Designing a minibinder for an acyl-CoA thioesterase

The target is an acyl-CoA thioesterase from the Bacteroidota/Chlorobiota group. The surface covered by the binder consists mostly of loops and the strands beside them, with exposed hydrophobic side chains flanked by lysines and glutamates. The binder has 68 residues and meets this surface with two helices and an N-terminal loop. All structures and outcomes here are computed predictions, with nothing measured in the lab.

Target sequence: MSKQLIDRKEITIRFSEVDSMAIVWHGNYVKYLEEGRESFGNRFGISYLDIYANKMMAPVVNMDISFKRQVKYGETIIVETKYIDQKAAKLVFNYRIYRKENNELVATATTTQVFIDLNYEMLLYPPEFALEWKRKMGLLEA

Starting binder: GYRPTISERQQLVAVQDGAYREAEEQAAREDTDDSEKEKKRRITRRAHKKIKKRAKKLRKRFEEEAAQ

Backbone model:
Amino acid sequence: MSKQLIDRKEITIRFSEVDSMAIVWHGNYVKYLEEGRESFGNRFGISYLDIYANKMMAPVVNMDISFKRQVKYGETIIVETKYIDQKAAKLVFNYRIYRKENNELVATATTTQVFIDLNYEMLLYPPEFALEWKRKMGLLEA
Amino acid sequence: GYRPTISERQQLVAVQDGAYREAEEQAAREDTDDSEKEKKRRITRRAHKKIKKRAKKLRKRFEEEAAQ
């Protein structure tokens, strides 16, 4: 049976992140997604530092964000980051961003990262550390 | 060595996605007594063979385009 890996990160909106109407400028959502991935990675053992320790990098190559509701200064959002399992040498995450106060969905997103080695060369197959990580998480048989 | 662009990296990953999908579809149509573990190994072996062949062709194309 497949196991779902989901992390939830709370972010309280700062003054520097809003426009003159106290509404979050949409460009800051890129940073909120990164905070979500960082939180996810630290919780489940697949952070950027974990990847780098295995002599790899995983740059973001695609990002899709859909905005549903405006968010204002002082509000708290919950970034729900869900890992979507893949057989190829990539990491895919789905995001749902909620307003904490009323659980209203304010944005959705998807990011795709691809694995490269430290010489910036592409991998043909998933790196062994990623397969080992999936086994530890219950996504692959031992 | 050659350093693929972001677009070229995505194309290589798409090759991987397609190879796994094709190998899975093939295995699903086969009438065998294989265990689930044997079936997964067969899928992986077939996918990796396709990936190696297609990735080599794709990389050759990228290098030719970069030389123009």
């Amino acid at each position: 049976m497949s196991k779902q890996l989901i992390d939830r990160k709370e972010i309280t909106i700062r003054f520097s992140e809003v426009d003159s109407m106290a509404i979050v400028w949409h460009g800051n959502y890129v940073k909120y997604l990164e905070e979500g991935r960082e939180s996810f990675g630290n919780r489940f053992g697949i952070s950027y530092l974990d990847i780098y320790a295995n002599k790899m990098m995983a740059p973001v190559v695609n990002m899709d964000i859909s905005f549903k509701r405006q968010v204002k200064y002082g509000e708290t959002i919950i970034v729900e980051t869900k890992y979507i399992d893949q057989k190829a040498a990539k990491l895919v995450f789905n995001y749902r961003i909620y307003r904490k106060e009323n659980n209203e969905l304010v944005a959705t997103a998807t990011t795709t990262q691809v694995f490269i080695d430290l010489n910036y060369e592409m991998l043909l197959y998933p790196p062994e550390f990623a397969l080992e990580w999936k086994r530890k998480m219950g996504l692959l048989e031992a | 060595g050659y350093r693929p662009t972001i677009s070229e990296r995505q194309q290589l990953v798409a090759v991987q996605d397609g190879a796994y999908r094709e190998a899975e579809e093939q295995a699903a149509r086969e009438d065998t007594d294989d265990s689930e573990k044997e079936k997964k190994r067969r899928i992986t072996r077939r996918a990796h063979k396709k990936i190696k062949k297609r990735a080599k062709k794709l990389r050759k194309r990228f290098e030719e385009e970069a030389a123009q």

Each candidate carries substitutions in the binder and is compared with the parent, the best design up to that point.

1. Binder His48, in helix 2, rests against target Tyr125 and makes a backbone hydrogen bond with it. True or false: H48R strengthens predicted binding. Result: false; it is essentially unchanged, and the parent stays. Arg48 keeps both interactions, while small gains and losses appear elsewhere. A backbone bond does not need a particular side chain, which may explain the tolerance.

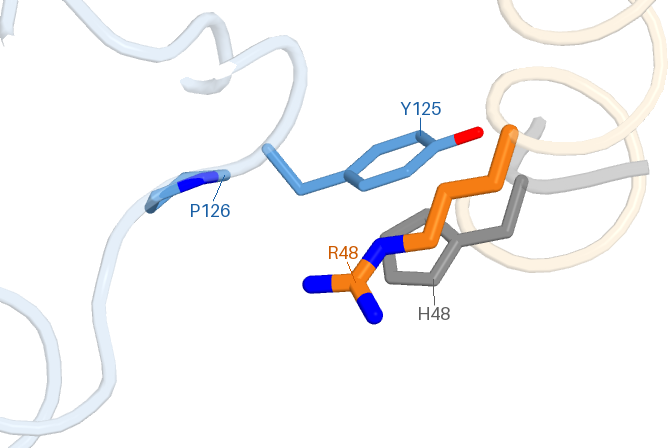
H48R beside target Tyr125 and Pro126, with the old side chain gray, the new one orange and target residues blue. Only one of the repeated predictions is pictured each time, with dashes for its possible hydrogen bonds; only those that persist from model to model count as bonds in the text.

2. Binder Ile51, in helix 2, sits against target Leu124 and Tyr125. Is I51Y predicted to be a tighter or a looser binder than the parent? Result: much looser, and it is dropped. The candidate has no reliable docking position. A long aromatic side chain with a polar tip probably cannot fit the space that isoleucine fills.

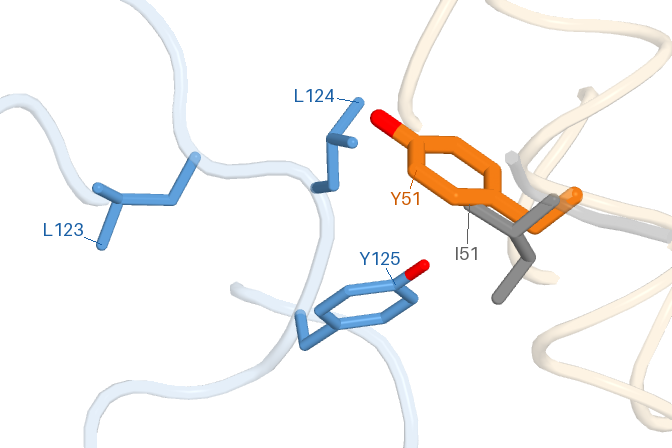
I51Y overlaid on the parent's pose, near target Leu123, Leu124 and Tyr125.

3. Binder Val13, in helix 1, touches target Lys90, Val114 and Met122. Is binding expected to improve with V13R? Result: no, it is far worse, and valine stays. The prediction cannot place this binder with confidence. Arginine would push a large, positive group into a mostly hydrophobic spot beside a lysine, likely causing both crowding and repulsion.

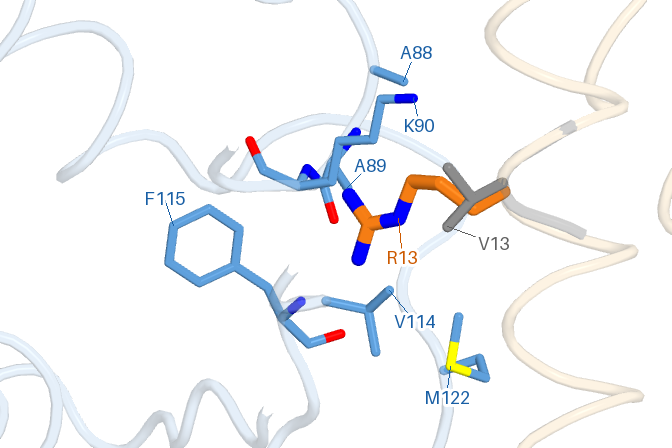
V13R overlaid on the parent's pose, among target Lys90, Val114 and Met122.

4. Binder Gln16, in helix 1, contacts target Ala88 and Leu124 and hydrogen-bonds to the backbone of Ala89, Leu123 and Leu124. Is the modelled effect of Q16A on affinity enhancing, neutral or detrimental? Result: detrimental, so it is set aside. No dependable bound arrangement emerges. Alanine is probably too short to fill the space between these target loops.

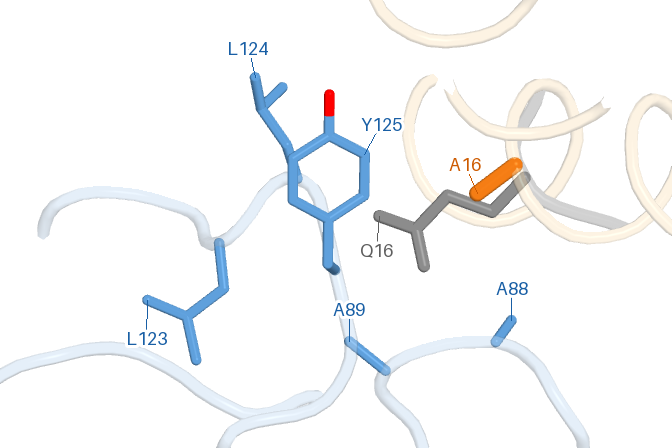
Q16A overlaid on the parent's pose, near target Ala88, Ala89, Leu123 and Leu124.

5. Binder Leu12, in helix 1, leans on target Met122. True or false: L12W strengthens predicted binding. Result: false; binding gets weaker, and leucine stays. The modelled complex is too uncertain to read contacts from. Tryptophan is also hydrophobic, so the bulk and rigidity of its rings are the likelier problem.

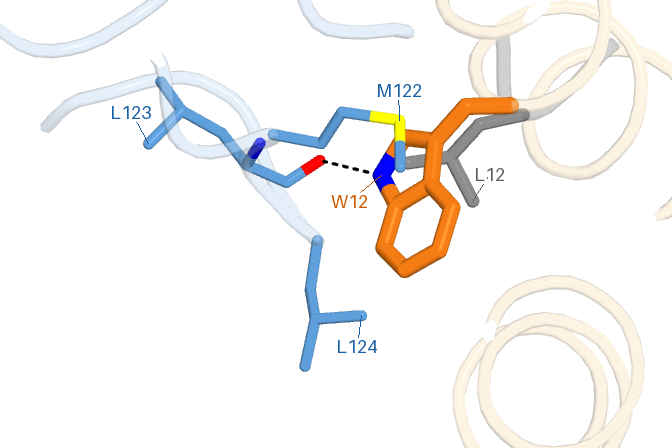
L12W beside target Met122, Leu123 and Leu124.

6. Binder Pro4, in the N-terminal loop, only grazes target Tyr120 and Met122. Does P4L make a tighter or a looser binder in the model? Result: much tighter, and it becomes the parent. Leu4 settles against Met122, and binder Tyr20 picks up target Ala88, although some contacts elsewhere lapse, including binder Glu24's salt bridge to target Lys87. Leucine's longer reach probably covers hydrophobic surface that proline leaves exposed.

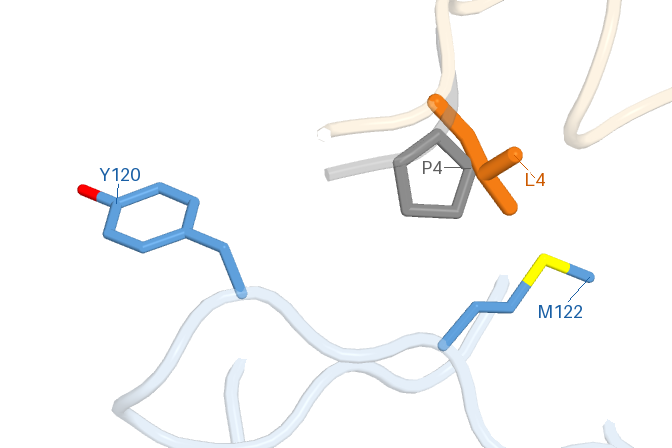
P4L beside target Tyr120 and Met122.

7. Binder Leu12 now touches target Met122 and Leu124, while binder His48 keeps its contact and backbone bond with target Tyr125. Does L12K/H48A bind better in the prediction? Result: no, far worse, and the pair is discarded. Its placement on the target is unreliable. Lysine brings charge to a hydrophobic patch and alanine removes a ring from beside the tyrosine; either could be responsible.

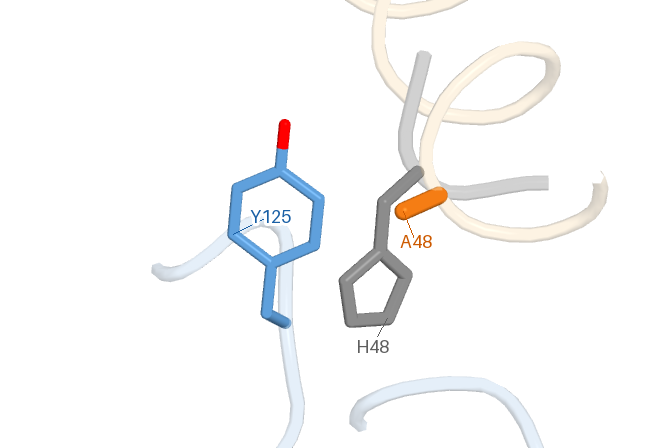
The H48A substitution overlaid on the parent's pose, next to target Tyr125.

8. Binder Arg3, in the loop, lies against target Tyr120, and binder Tyr20, in helix 1, covers target Lys87 and Ala88. How does R3E/Y20L affect predicted affinity: is it enhancing, neutral or detrimental? Result: strongly detrimental, so the parent stands. No trustworthy complex is found. The charge reversal may be unwelcome near target Glu121, or leucine may fit poorly at position 20, but the two effects cannot be separated.

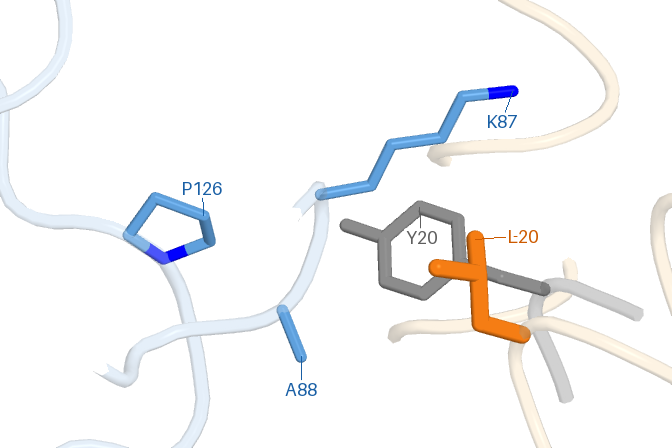
The Y20L substitution near target Lys87, Ala88 and Pro126.

9. In the current parent, binder Gln16 touches target Ala88 and Leu124 and hydrogen-bonds to the Ala89 backbone. True or false: Q16M strengthens computed binding. Result: true, and it is carried forward. Met16 gives up the hydrogen bond but keeps the Leu124 contact, and binder Glu24 regains its salt bridge to target Lys87. Taken with Q16A, this suggests that the site values a long side chain that fills space more than a polar tip.

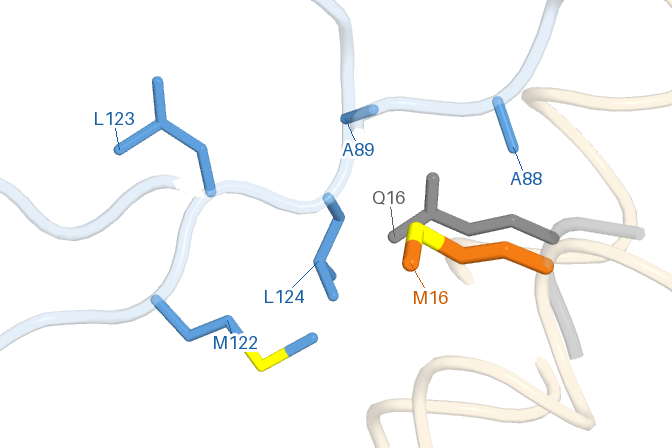
Q16M among target Ala88, Ala89, Met122 and Leu124.

10. Binder Arg9, in helix 1, lies across target Val61 and Met122. Is R9M expected to bind more tightly or more loosely than the parent? Result: more tightly, making it the new parent. Met9 touches the same residues, so the contacts alone do not explain the gain. Methionine plausibly offers similar flexible reach without the cost of holding a charge against hydrophobic neighbors.

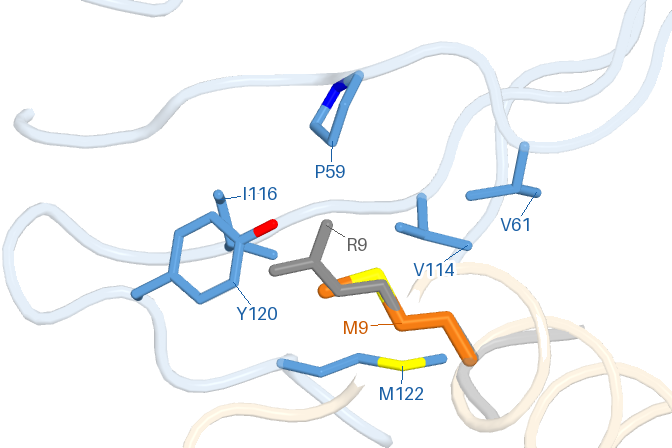
R9M near target Val61, Val114, Ile116 and Met122.

11. Binder Glu36, in helix 2, has no lasting contact with the target. Does E36P improve modelled binding? Result: no, it is about the same, and glutamate stays. Pro36 also keeps clear of the target. Proline often disrupts helices, but this position lies near the start of one, where it is usually easier to accommodate.

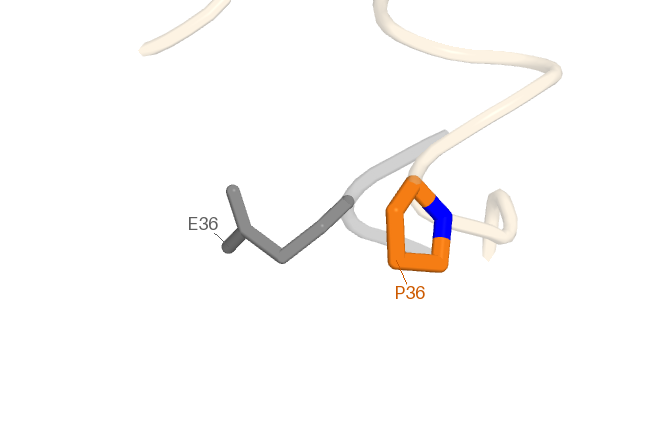
E36P, with no target residue close enough to be drawn.

12. Binder Tyr20 contacts target Lys87 and Ala88 and hydrogen-bonds to the Lys87 backbone, while binder Lys40, in helix 2, only brushes Lys87. Is Y20I/K40Y predicted to be enhancing, neutral or detrimental? Result: enhancing, and both substitutions join the parent. Ile20 keeps the contacts without the hydrogen bond, and Tyr40 meets target Lys87 and Leu140. Binder Ile43 and Thr44 also reach Lys87, and binder Lys37 bonds to the backbone of target Ala142, though binder His48 loses its backbone bond. Closer packing around Lys87 probably helps, but neither substitution can be credited alone.

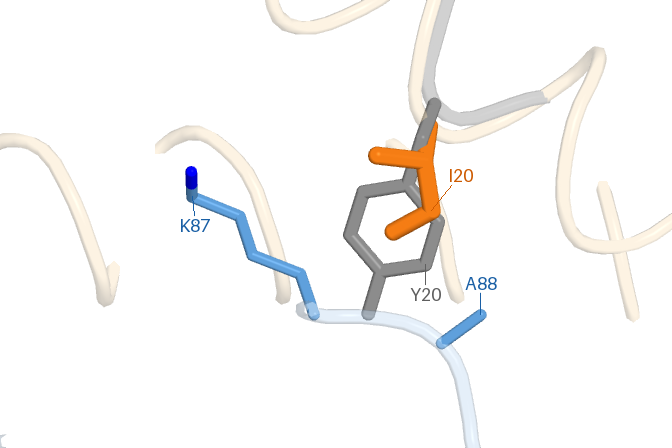
The Y20I substitution beside target Lys87 and Ala88.

13. Binder Tyr40 now bridges target Lys87 and Leu140, and binder His48 touches target Tyr125. True or false: Y40K/H48R strengthens predicted binding. Result: false; binding weakens, and the parent is kept. Arg48 restores the backbone bond to Tyr125, but Lys40 merely skims target Glu141, and the contacts recently gained by binder Lys37, Ile43 and Thr44 disappear. Since H48R alone is neutral in an earlier parent, losing Tyr40 is the likelier cause.

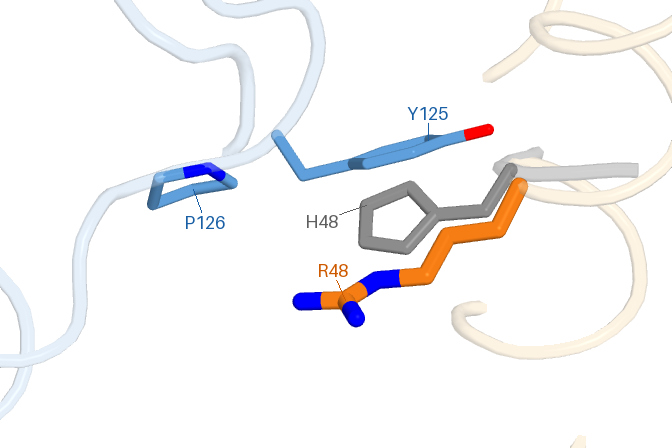
The H48R substitution beside target Tyr125 and Pro126.

14. Binder Gln10, in helix 1, touches target Val61 and hydrogen-bonds to its backbone. Is Q10E a tighter or a looser binder in the prediction? Result: far looser, so glutamine stays. The model no longer settles on a credible complex. Glutamate has nearly the same shape, but it is charged and cannot donate a hydrogen bond, which suggests that the neutral amide is what suits this strand.

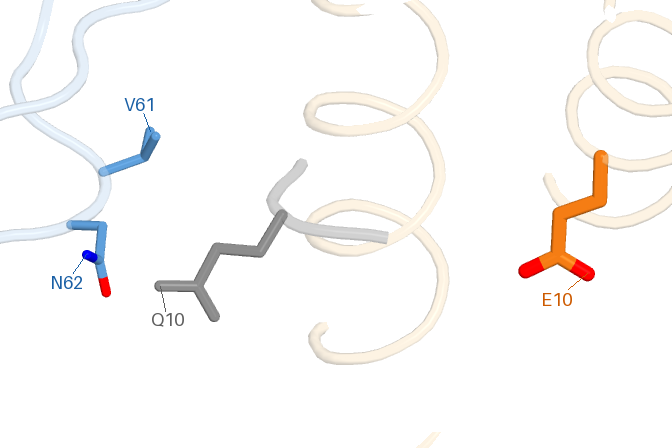
Q10E overlaid on the parent's pose, next to target Val61 and Asn62.

15. Binder Leu4 contacts target Met122, and binder Met9 contacts target Val61 and Met122. Is L4I/M9I expected to bind better? Result: no, much worse, and neither is kept. Ile4 is left with only glancing contact. Ile9 adds target Val114, but binder Ile6 and Gln10 lose their packing against Val61. Isoleucine branches close to the backbone and may lack the reach or flexibility needed at one or both sites.

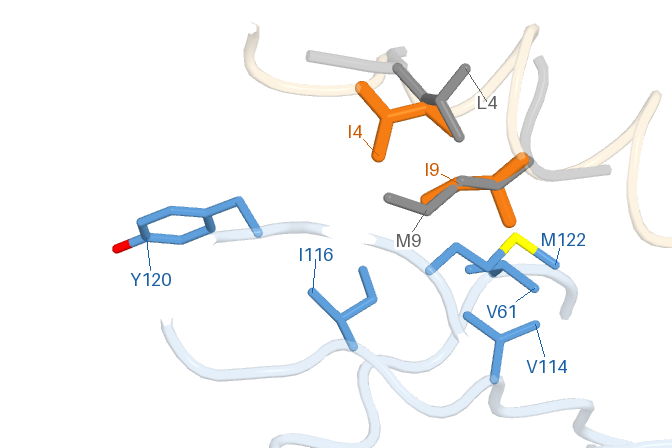
L4I/M9I near target Val61, Val114, Tyr120 and Met122.

16. Binder Arg59, in helix 2, forms a salt bridge with target Glu121 in this parent. Would you class the computed effect of R59S as enhancing, neutral or detrimental? Result: strongly detrimental, so arginine remains. Ser59 makes no stable contact, and binder Ile51 slips away from target Tyr125. The charge pair probably anchors this end of the helix, a job for which serine has neither the length nor the charge.

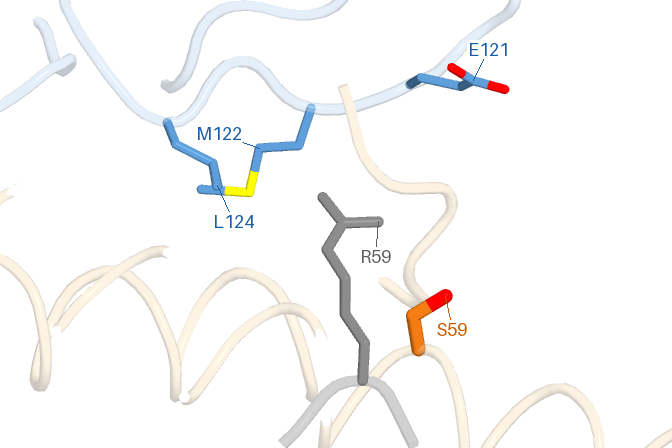
R59S near target Glu121, Met122 and Leu124.

17. Binder Met16 now fits against target Ala89 and Leu124. True or false: M16L strengthens modelled binding. Result: false; binding gets weaker, and methionine stays. Leu16 keeps the Leu124 contact but no longer reaches Ala89. Hydrophobicity alone seems insufficient here, and methionine's longer, unbranched chain probably spans the gap better.

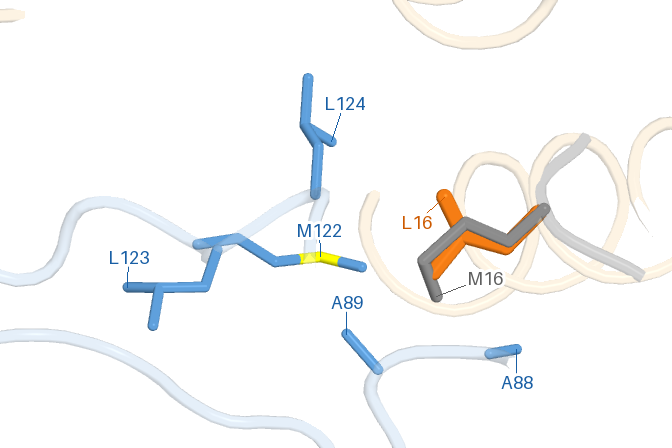
M16L among target Ala88, Ala89, Met122 and Leu124.

18. Binder Glu36 now sits just within reach of target Glu141. Is E36D predicted to be tighter or looser than the parent? Result: neither; the two are about level, and the parent stays. Asp36 puts its negative charge near Glu141 at no evident cost. As with E36P, this suggests a peripheral position, where water may screen the repulsion.

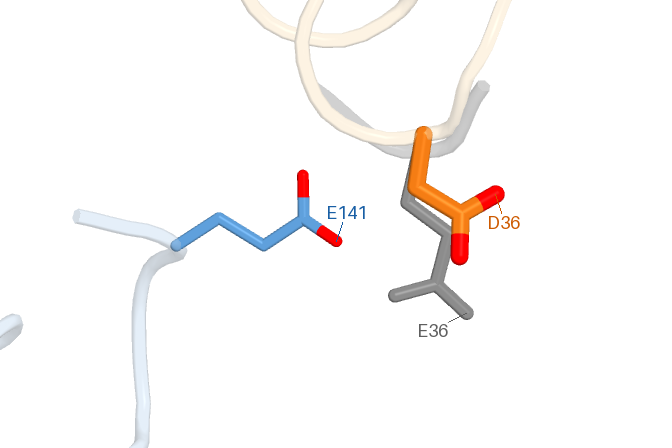
E36D beside target Glu141.

19. Binder Glu24, in helix 1, forms a salt bridge with target Lys87, and binder His48 rests on target Tyr125. Does E24N/H48K improve predicted binding? Result: no, it is far worse, and the parent is retained. Asn24 hardly reaches Lys87, Lys48 still contacts Tyr125, and binder Arg59 loses its salt bridge to target Glu121. The broken charge pairs offer a plausible explanation, though neither substitution is tested alone.

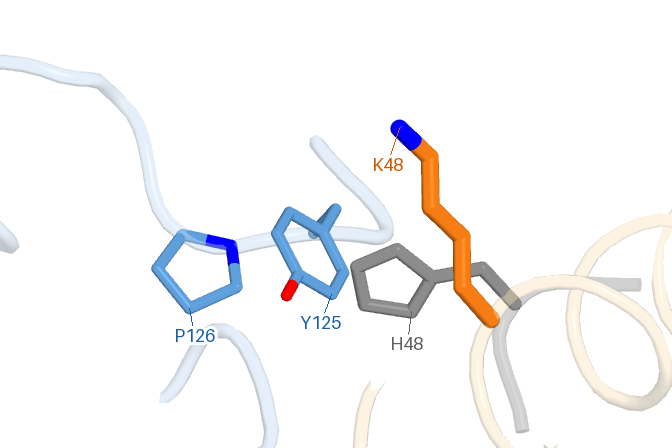
The H48K substitution beside target Tyr125 and Pro126.

The best design overall is candidate 12, which carries P4L/R9M/Q16M/Y20I/K40Y. It has a confidently modelled interface and is predicted to bind far better than the starting binder.

Final binder: GYRLTISEMQQLVAVMDGAIREAEEQAAREDTDDSEKEKYRRITRRAHKKIKKRAKKLRKRFEEEAAQ

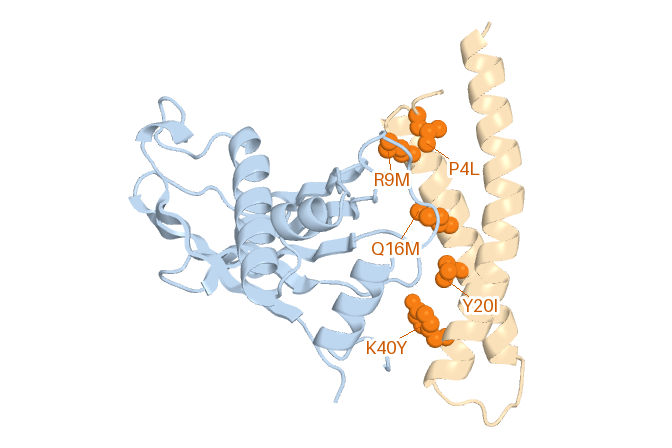
The whole final complex, with the target pale blue, the binder pale orange and side chains that differ from the start shown as orange spheres.

For this target, the predictions favor well-fitted hydrophobic side chains over the patch formed by its Val61, Met122, Leu124 and Tyr125. On the binder, that means leucine at 4 and 12, flexible methionine at 9 and 16, and isoleucine at 51, with compact valine kept at 13. Around target Lys87 and Leu140, they favor binder Ile20 and Tyr40 as a pair.

The favored polar contacts are specific: a neutral amide at binder position 10 for the target's Val61 backbone, and arginine at 59 for target Glu121. The best design also keeps binder Asp17 and Glu24 paired with target Lys90 and Lys87, though their separate contributions are untested. Binder position 36 tolerates both replacements tried, and 48 accepts arginine in the starting design.

The predictions argue against large aromatics at binder positions 12 and 51, arginine at 13, glutamate at 10, shorter side chains at 16, serine at 59, and isoleucine at 4 and 9 together. At the hydrophobic sites, length and shape appear to matter as much as hydrophobicity itself.